Engineer: The target is the prevent-host-death protein from Propionibacteriales, or possibly one domain of it: MTNGTLSYDSVAEARANFKDLSVAASEGRPARYMREGKSVAVVDLDRLVRTVALLHPAKAEVFHEDDAVGLAIPELGLAVEGDTLDDAVVDMVEALRDYAQDWVDHLRTASNHSDNWGVVQIIEGSDDAYLTKWILGQVS

The starting design is a nanobody: QVQLQESGGGLVQPGGSLRLSCAASGTIFKYLLIGWYRQAPGKERELVASIAYKDRTNYAESVEGRFTISRDNVKNTLYLQMNSLKPEDTAMYYCRDIVRNSWGQGTQVTVSS

In silico complex, binder last:
């Protein structure tokens, strides 16, 4: 076992050394184990979300109708309207959380949705404040 | 792609009613911003009504109180209930996925005595 990189060959070894995996992940060190012939990484959630958010911007579009402000994320097929942009953003946060729940429940195996796993990591791993920044293109 | 097909247009006398339907395929309907537009002869296409996430609706002033937009997320169908029809409502009516800018082919509504 190296101090910089942790790699366990089985679930049983990973379980026995779970603290070491968690510490490595929290420090940003590579940490992984094998399960059924596949590598599974243990990663700090905030680092994961920040990285994925930079790679997958929302590309949200604002549009105006008469008395309403619309907000859309076309790649996900999500759209909302509100009386102001702030209202629309609140509704978009809610729509994103509904989408992530739908994805976990049944969309993850659909061919036109399975590739959205990264966006779901952003949604599930973010509080409303961070998700708002992501919607508005203000993450860094 | 979203595919949209309207139905339910026809000829009606002033004061009458019609119900338009728009069947949608290829999308998760509950997340759409979708609406009805109309185009009268010699006029530009205009929004009649739209419905968004959590059934937030928006209506043109000329139809508010007379028309009702609704949808069935299980059947992926958008509706427009048109009551108290006036000759000014005569137009080709289209449904549209507003964000993706996908249009149906239209259904004609004609209001004349």
């Amino acid at each position: 076992m190296t101090n910089g990189t942790l790699s366990y060959d089985s679930v049983a070894e990973a379980r026995a050394n779970f603290k070491d995996l968690s510490v490595a992940a929290s420090e940003g060190r590579p940490a992984r184990y094998m399960r059924e012939g596949k590598s599974v990484a243990v990663v700090d959630l905030d680092r994961l979300v920040r990285t994925v958010a930079l790679l997958h911007p929302a590309k949200a579009e604002v549009f105006h109708e008469d008395d309403a402000v619309g907000l859309a994320i076309p790649e996900l097929g999500l759209a909302v309207e509100g009386d102001t942009l702030d209202d629309a953003v609140v509704d978009m946060v809610e729509a994103l959380r509904d989408y992530a729940q739908d994805w976990v429940d049944h969309l993850r195996t659909a061919s036109n949705h399975s590739d959205n796993w990264g966006v779901v990591q952003i949604i599930e791993g973010s509080d409303d404040a961070y998700l708002t920044k992501w919607i508005l293109g203000q993450v860094s | 792609q979203v595919q949209l097909q309207e139905s339910g247009g026809g000829l009606v006398q002033p004061g009458g009613s019609l119900r338009l339907s728009c069947a949608a395929s290829g999308t998760i309907f509950k997340y759409l911003l979708i609406g009805w537009y109309r185009q009268a002869p010699g006029k530009e296409r205009e929004l009649v009504a739209s419905i968004a996430y959590k059934d937030r609706t928006n209506y043109a002033e000329s139809v508010e109180g007379r028309f009702t937009i609704s949808r069935d997320n299980v059947k992926n169908t958008l509706y427009l209930q048109m009551n108290s029809l006036k000759p000014e409502d005569t137009a080709m009516y289209y449904c549209r996925d507003i964000v993706r800018n996908s249009w149906g082919q239209g259904t004609q509504v004609t209001v004349s005595s």

How does it sit on the target?

Analyst: Every structure and outcome here is a computed prediction, not a measurement. Numbering is sequential along each chain and follows no antibody scheme.

The nanobody covers an acidic surface of strands and helix. In CDR1, its Y31 lies against target L78, D98 and Y99, while its K30 pairs with target D102. In CDR2, its Y53 rests between strand and helix, and its K54 and R56 form salt bridges with target E94 and D83 respectively. In CDR3, its V99 meets target F63, A72 and P74.

Engineer: The first round changes the binder's R to V at position 56. The arginine pairs with target D83, lies along E81 and G82, and hydrogen-bonds to the E81 backbone. What is the expected effect?

Analyst: It is expected to diminish binding. Valine only grazes target E81, probably lacking the reach and charge this acidic patch calls for. The start remains our working design.

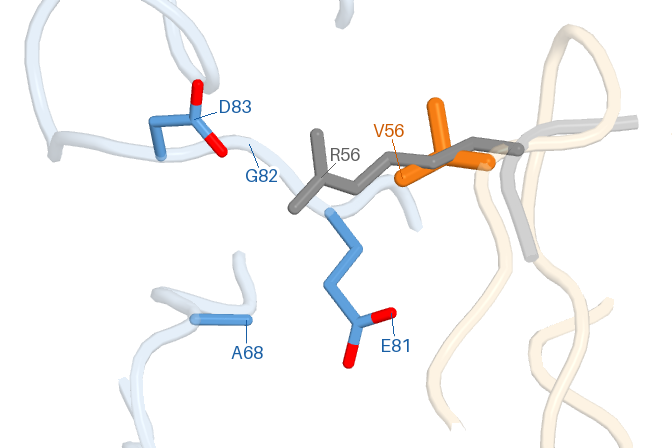
R to V at position 56, with the old side chain gray, the new one orange, and target A68, E81, G82 and D83 blue. Dashes in these pictures mark polar contacts in a single prediction; the text follows the consensus of the predictions, so the two can differ.

Engineer: Next come I to V at position 28 and Y to K at position 31. The isoleucine touches target L107 and H113. Besides its packing, the tyrosine hydrogen-bonds to target A79, D98, Y99 and D102. Does binding improve?

Analyst: No, predicted binding declines sharply, with no reliable placement of the nanobody. Losing the aromatic ring may be responsible, but the changes cannot be separated.

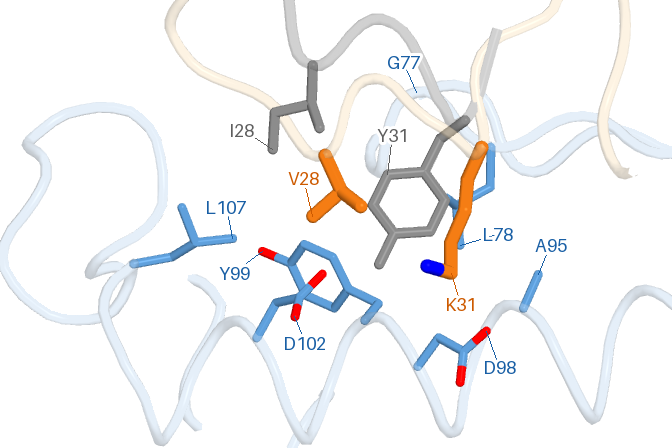
I to V at position 28 and Y to K at position 31, near target L78, Y99 and L107.

Engineer: Take Y to I at position 53 with R to H at position 56, the partner of target D83. This tyrosine contacts target V80, E94 and A95 and hydrogen-bonds to D98. Is recognition improved?

Analyst: No, modelled recognition worsens greatly, and no dependable complex emerges. Shortening both side chains plausibly removes much of CDR2's hold.

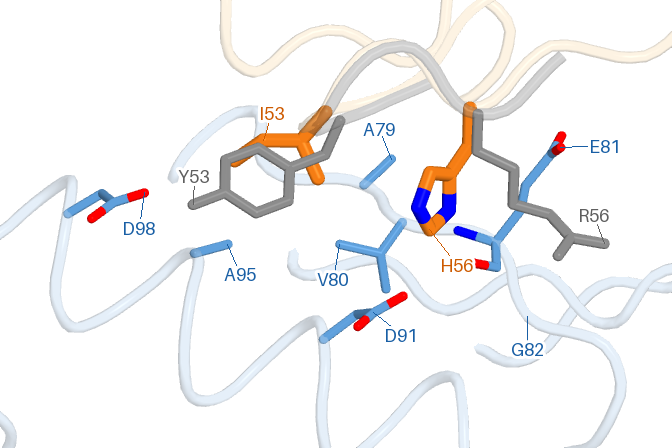
Y to I at position 53 and R to H at position 56, near target V80, E81 and D98.

Engineer: Now L to P at position 33 and A to N at position 52. Both old residues touch target E81, and the leucine also meets F63. Is this a weaker binder?

Analyst: Yes, it is predicted to be far weaker, and its position is uncertain. Proline may distort the backbone, or asparagine may crowd a tight space.

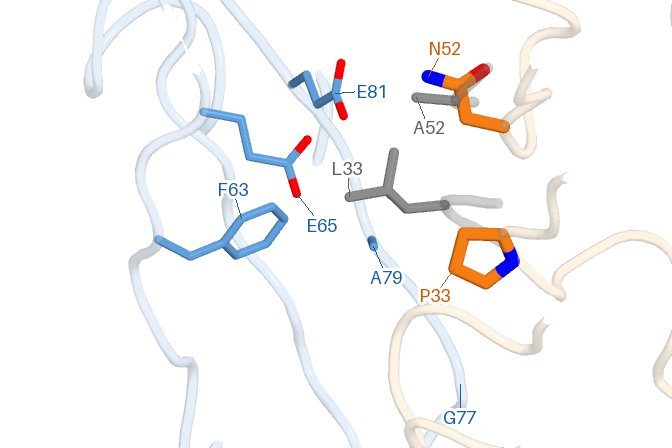
L to P at position 33 and A to N at position 52, near target F63 and E81.

Engineer: How would you describe the impact of Y to R at position 31 and R to K at position 56? These replace the ring on target L78 and the arginine paired with target D83.

Analyst: Strongly negative, the prediction suggests, with no trustworthy contacts to inspect. Even on an acidic surface, positive charge seems a poor substitute for shape.

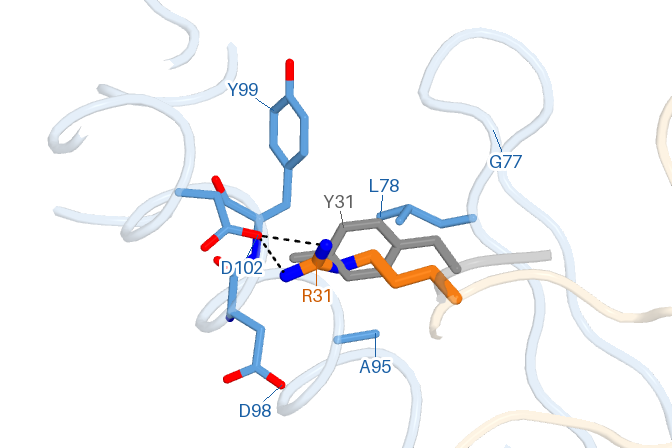
Y to R at position 31, near target L78, D98, Y99 and D102.

Engineer: Consider S to A at position 50 and Y to K at position 53. The serine only brushes target E81, while the tyrosine sits on V80, E94 and A95. Worse or better?

Analyst: Much worse, as computed, and without a settled binding arrangement. I suspect the lost ring, since the serine touches so little, but neither change is tested alone.

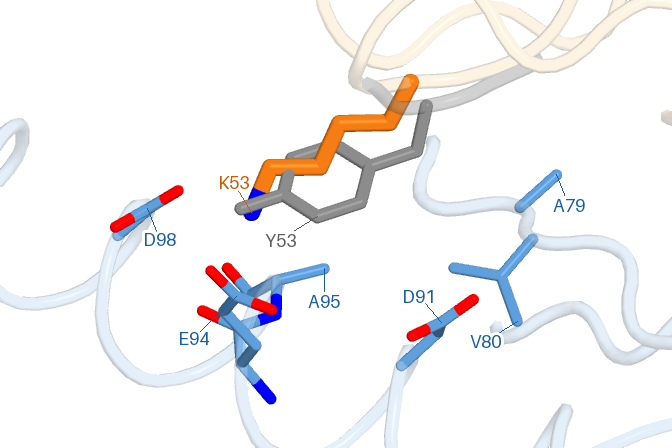
Y to K at position 53, laid onto the earlier design's pose, near target V80, E94, A95 and D98.

Engineer: What effect is expected from L to S at position 33 and I to Q at position 98? The leucine contacts target F63 and E81, and the isoleucine skims F63 and E65.

Analyst: Binding is expected to diminish. The serine hydrogen-bonds to target E81, the glutamine grazes E65 and E81, and binder Y37 gains a hydrogen bond to target E65. These polar gains apparently fail to repay the lost hydrophobic packing.

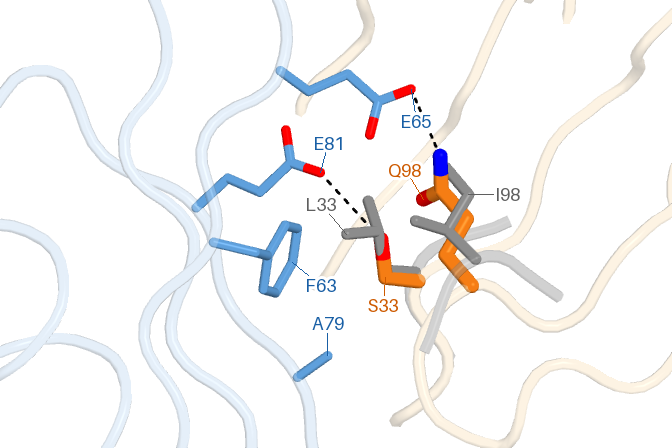
L to S at position 33 and I to Q at position 98, near target F63, E65 and E81.

Engineer: This round changes A to F at position 52, where alanine sits against target E81. Does it improve on the working design?

Analyst: No, predicted binding falls steeply. The ring reaches target F63, A79, V80 and E81, but binder L33, R56 and V99 each lose some packing. Its bulk probably displaces its neighbours.

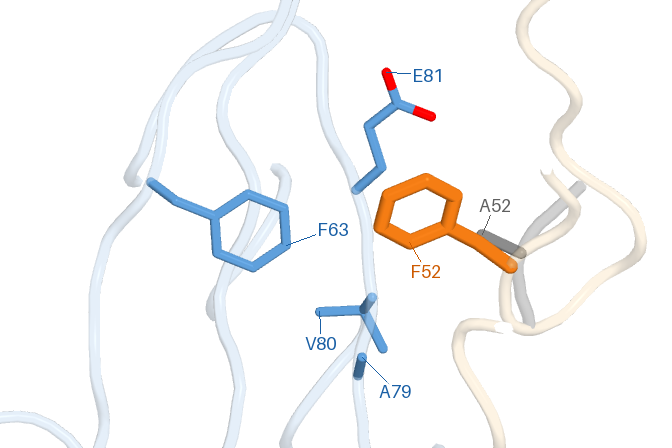
A to F at position 52, near target F63, A79, V80 and E81.

Engineer: Next are Y to W at position 31, beside target L78 and Y99, and R to L at position 56, which pairs with target D83. Do they improve recognition?

Analyst: No, computed recognition is far poorer, and the nanobody cannot be placed with confidence. The larger ring, the lost salt bridge or both could be responsible.

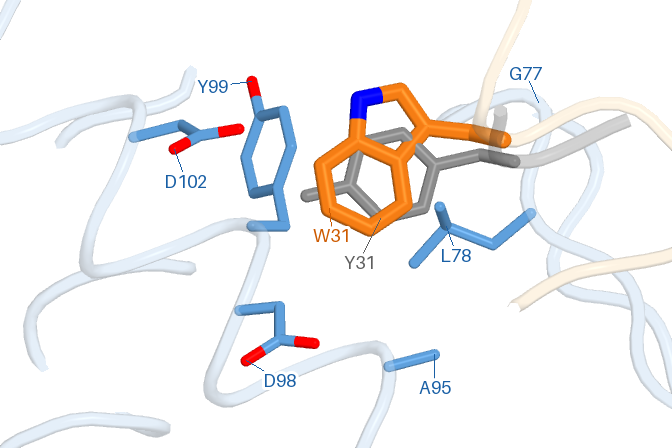
Y to W at position 31, near target L78, D98 and Y99.

Engineer: Does I to F at position 28, where isoleucine leans on target L107 and H113, weaken the binder?

Analyst: Yes, it is predicted to be weaker. Phenylalanine keeps those partners and adds target Y99. Binder R100 gains a hydrogen bond to the target P74 backbone, while binder V99 loses target F63. These contacts do not clearly explain the decline.

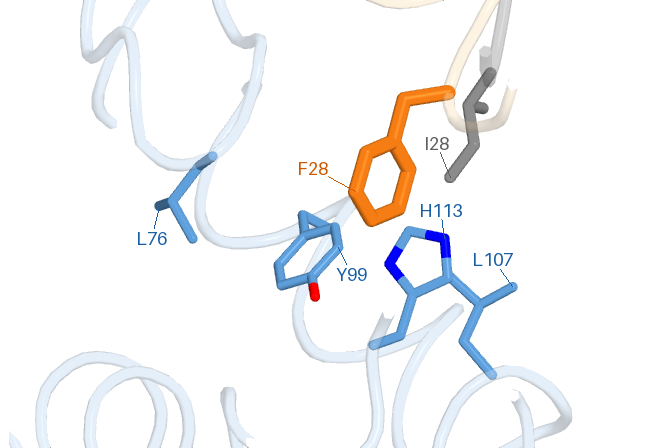
I to F at position 28, near target L76, Y99, L107 and H113.

Engineer: What is the impact of N to R at position 58? This CDR2 asparagine scarcely reaches target E65, A68 and E81.

Analyst: Positive, according to the prediction. Arginine forms salt bridges with target D66 and E81. Its length and charge seem to suit these carboxylates enough to outweigh some packing lost by binder L33, A52 and V99. This becomes the working design.

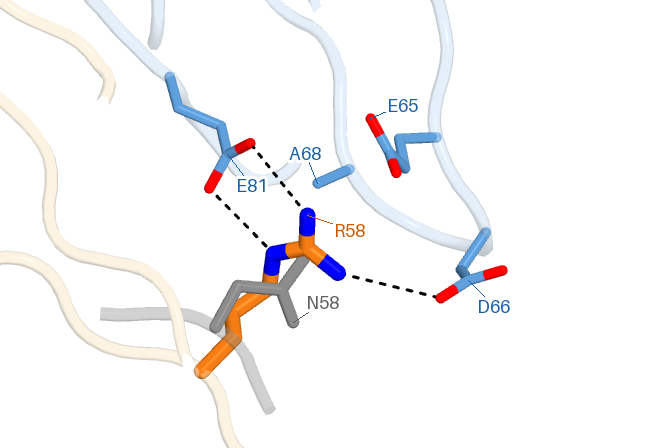
N to R at position 58, near target E65, D66, A68 and E81.

Engineer: Is binding worse or better with A to Y at position 52, where alanine now only brushes target E81?

Analyst: Much worse, as modelled. Tyrosine presses against target V80 and E81. As with phenylalanine, there seems to be too little room for a ring.

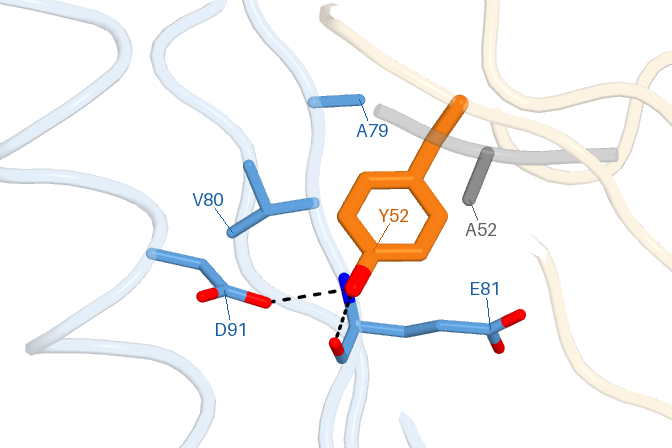
A to Y at position 52, near target A79, V80, E81 and D91.

Engineer: Take Y to K at position 53 and R to H at position 100. The tyrosine packs between target V80 and the helix, bonding to E94 and D98, and the arginine skims target P74 and G77. What is expected?

Analyst: Binding is expected to diminish greatly, with no convincing pose. Lysine again seems unable to replace that ring, though the accompanying change may contribute.

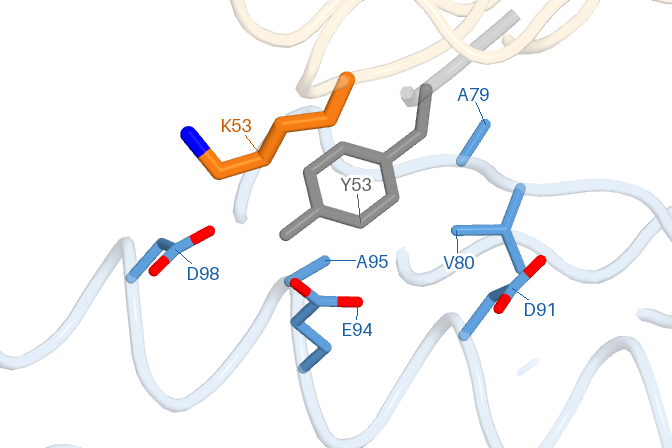
Y to K at position 53, near target V80, E94, A95 and D98.

Engineer: Does R to G at position 58, where arginine pairs with target D66 and E81, improve binding?

Analyst: No, predicted binding declines sharply. Glycine makes no lasting contact. Binder A52 regains target E81 and binder K54 pairs with target D91, but these apparently cannot replace the arginine's salt bridges.

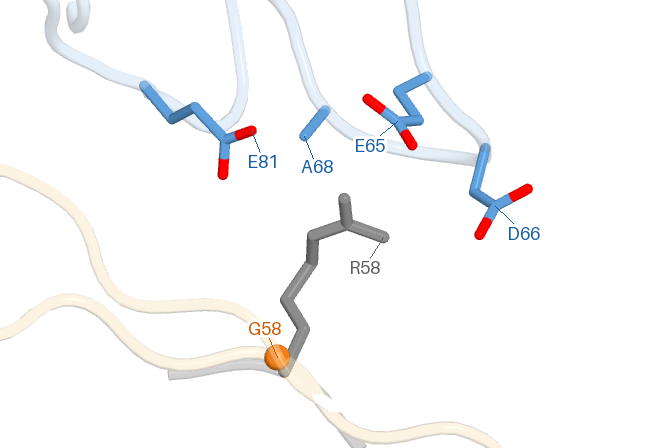
R to G at position 58, near target E65, D66, A68 and E81.

Engineer: Now Y to W at position 31 and R to F at position 56. The tyrosine lies on target L78, D98 and Y99, and the arginine currently bridges target E81 and D83. Does recognition improve?

Analyst: No, modelled recognition worsens. Tryptophan keeps that packing and hydrogen-bonds to target D98, which gains binder K30 as a partner but loses its bond to binder Y53. Phenylalanine merely rests on target E81. The missing arginine salt bridges are a plausible cause, though tryptophan may share the blame.

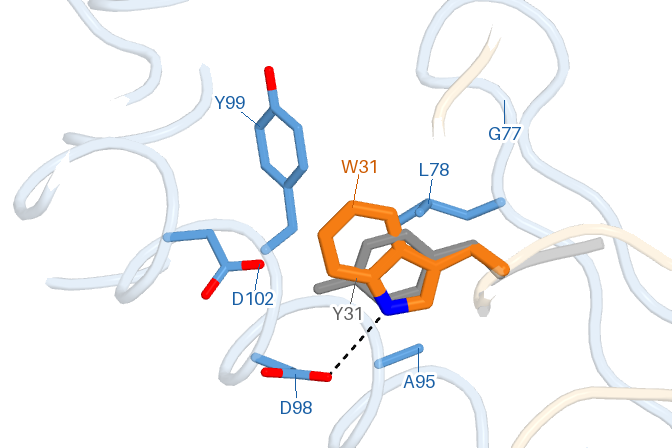
Y to W at position 31, near target L78, D98, Y99 and D102.

Engineer: Consider Y to F at position 31 and R to N at position 100. The tyrosine hydrogen-bonds to target D102 and the backbones of A79, D98 and Y99, while the arginine grazes target P74 and G77. Is the binder weaker?

Analyst: No, it is predicted to be stronger, and both changes enter the working design. Phenylalanine keeps the ring packing and the backbone bond to target A79, and adds A95. The asparagine has no steady partner. Binder K30 gains a salt bridge to target D98, and binder R58 packs against target E81. The hydroxyl appears dispensable, but neither change can take sole credit.

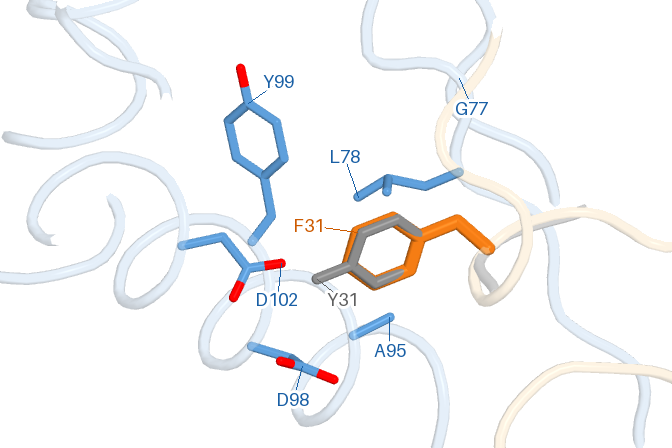
Y to F at position 31, near target L78, A95, D98 and Y99.

Engineer: What is the impact of N to G at position 100, where asparagine holds no contact?

Analyst: Negligible, the prediction suggests. Glycine also finds no steady partner, although binder K54 gains packing on target E94. The asparagine side chain probably contributes little, and the working design stays unchanged.

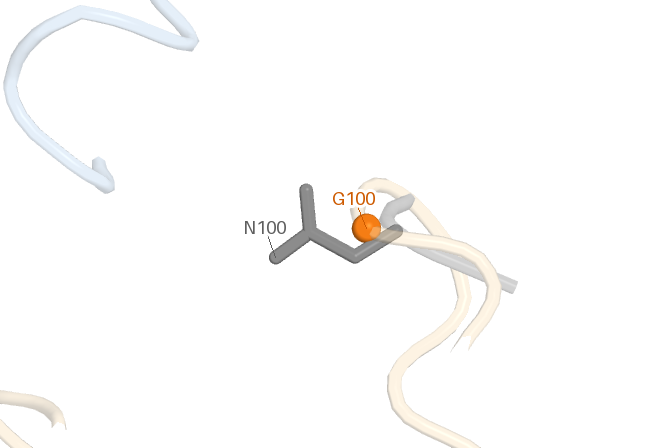
N to G at position 100, with no target residue close enough to draw.

Engineer: Which design is best overall?

Analyst: The one carrying F31, R58 and N100, predicted to bind far better than the start, with a confidently modelled interface: QVQLQESGGGLVQPGGSLRLSCAASGTIFKFLLIGWYRQAPGKERELVASIAYKDRTRYAESVEGRFTISRDNVKNTLYLQMNSLKPEDTAMYYCRDIVNNSWGQGTQVTVSS

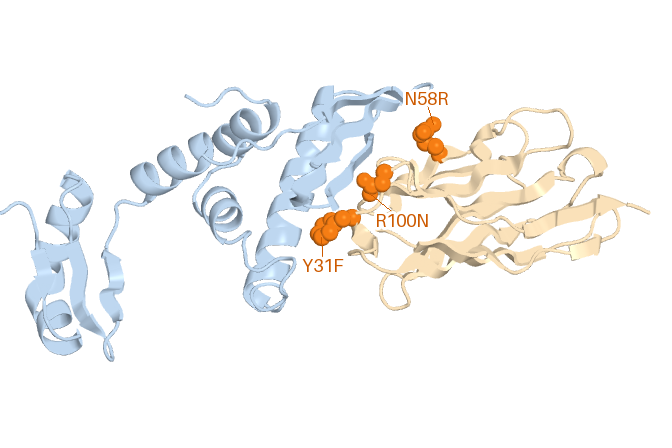
The final complex, with the target pale blue, the binder pale orange, and side chains that differ from the start as orange spheres.

Engineer: What does this target want from a binder?

Analyst: The predictions favor aromatic packing surrounded by positive charges. Binder F31 fits against target L78, A95, D98 and Y99, and binder Y53 against target V80, E94 and A95. Arginine at binder position 58 reaches target D66 and E81, and arginine at binder position 56 reaches target E81 and D83, with single changes supporting both. Binder K30 and K54 add salt bridges along the helix and binder V99 adds packing, though none of these is varied.

They also favor keeping the binder's hydrophobic I28 and L33 and its small A52, while position 100 accepts asparagine or glycine. They disfavor rings at binder positions 28 and 52, removal of either bridging arginine, and designs that give up the ring at 31 or 53, although that evidence comes only from paired changes.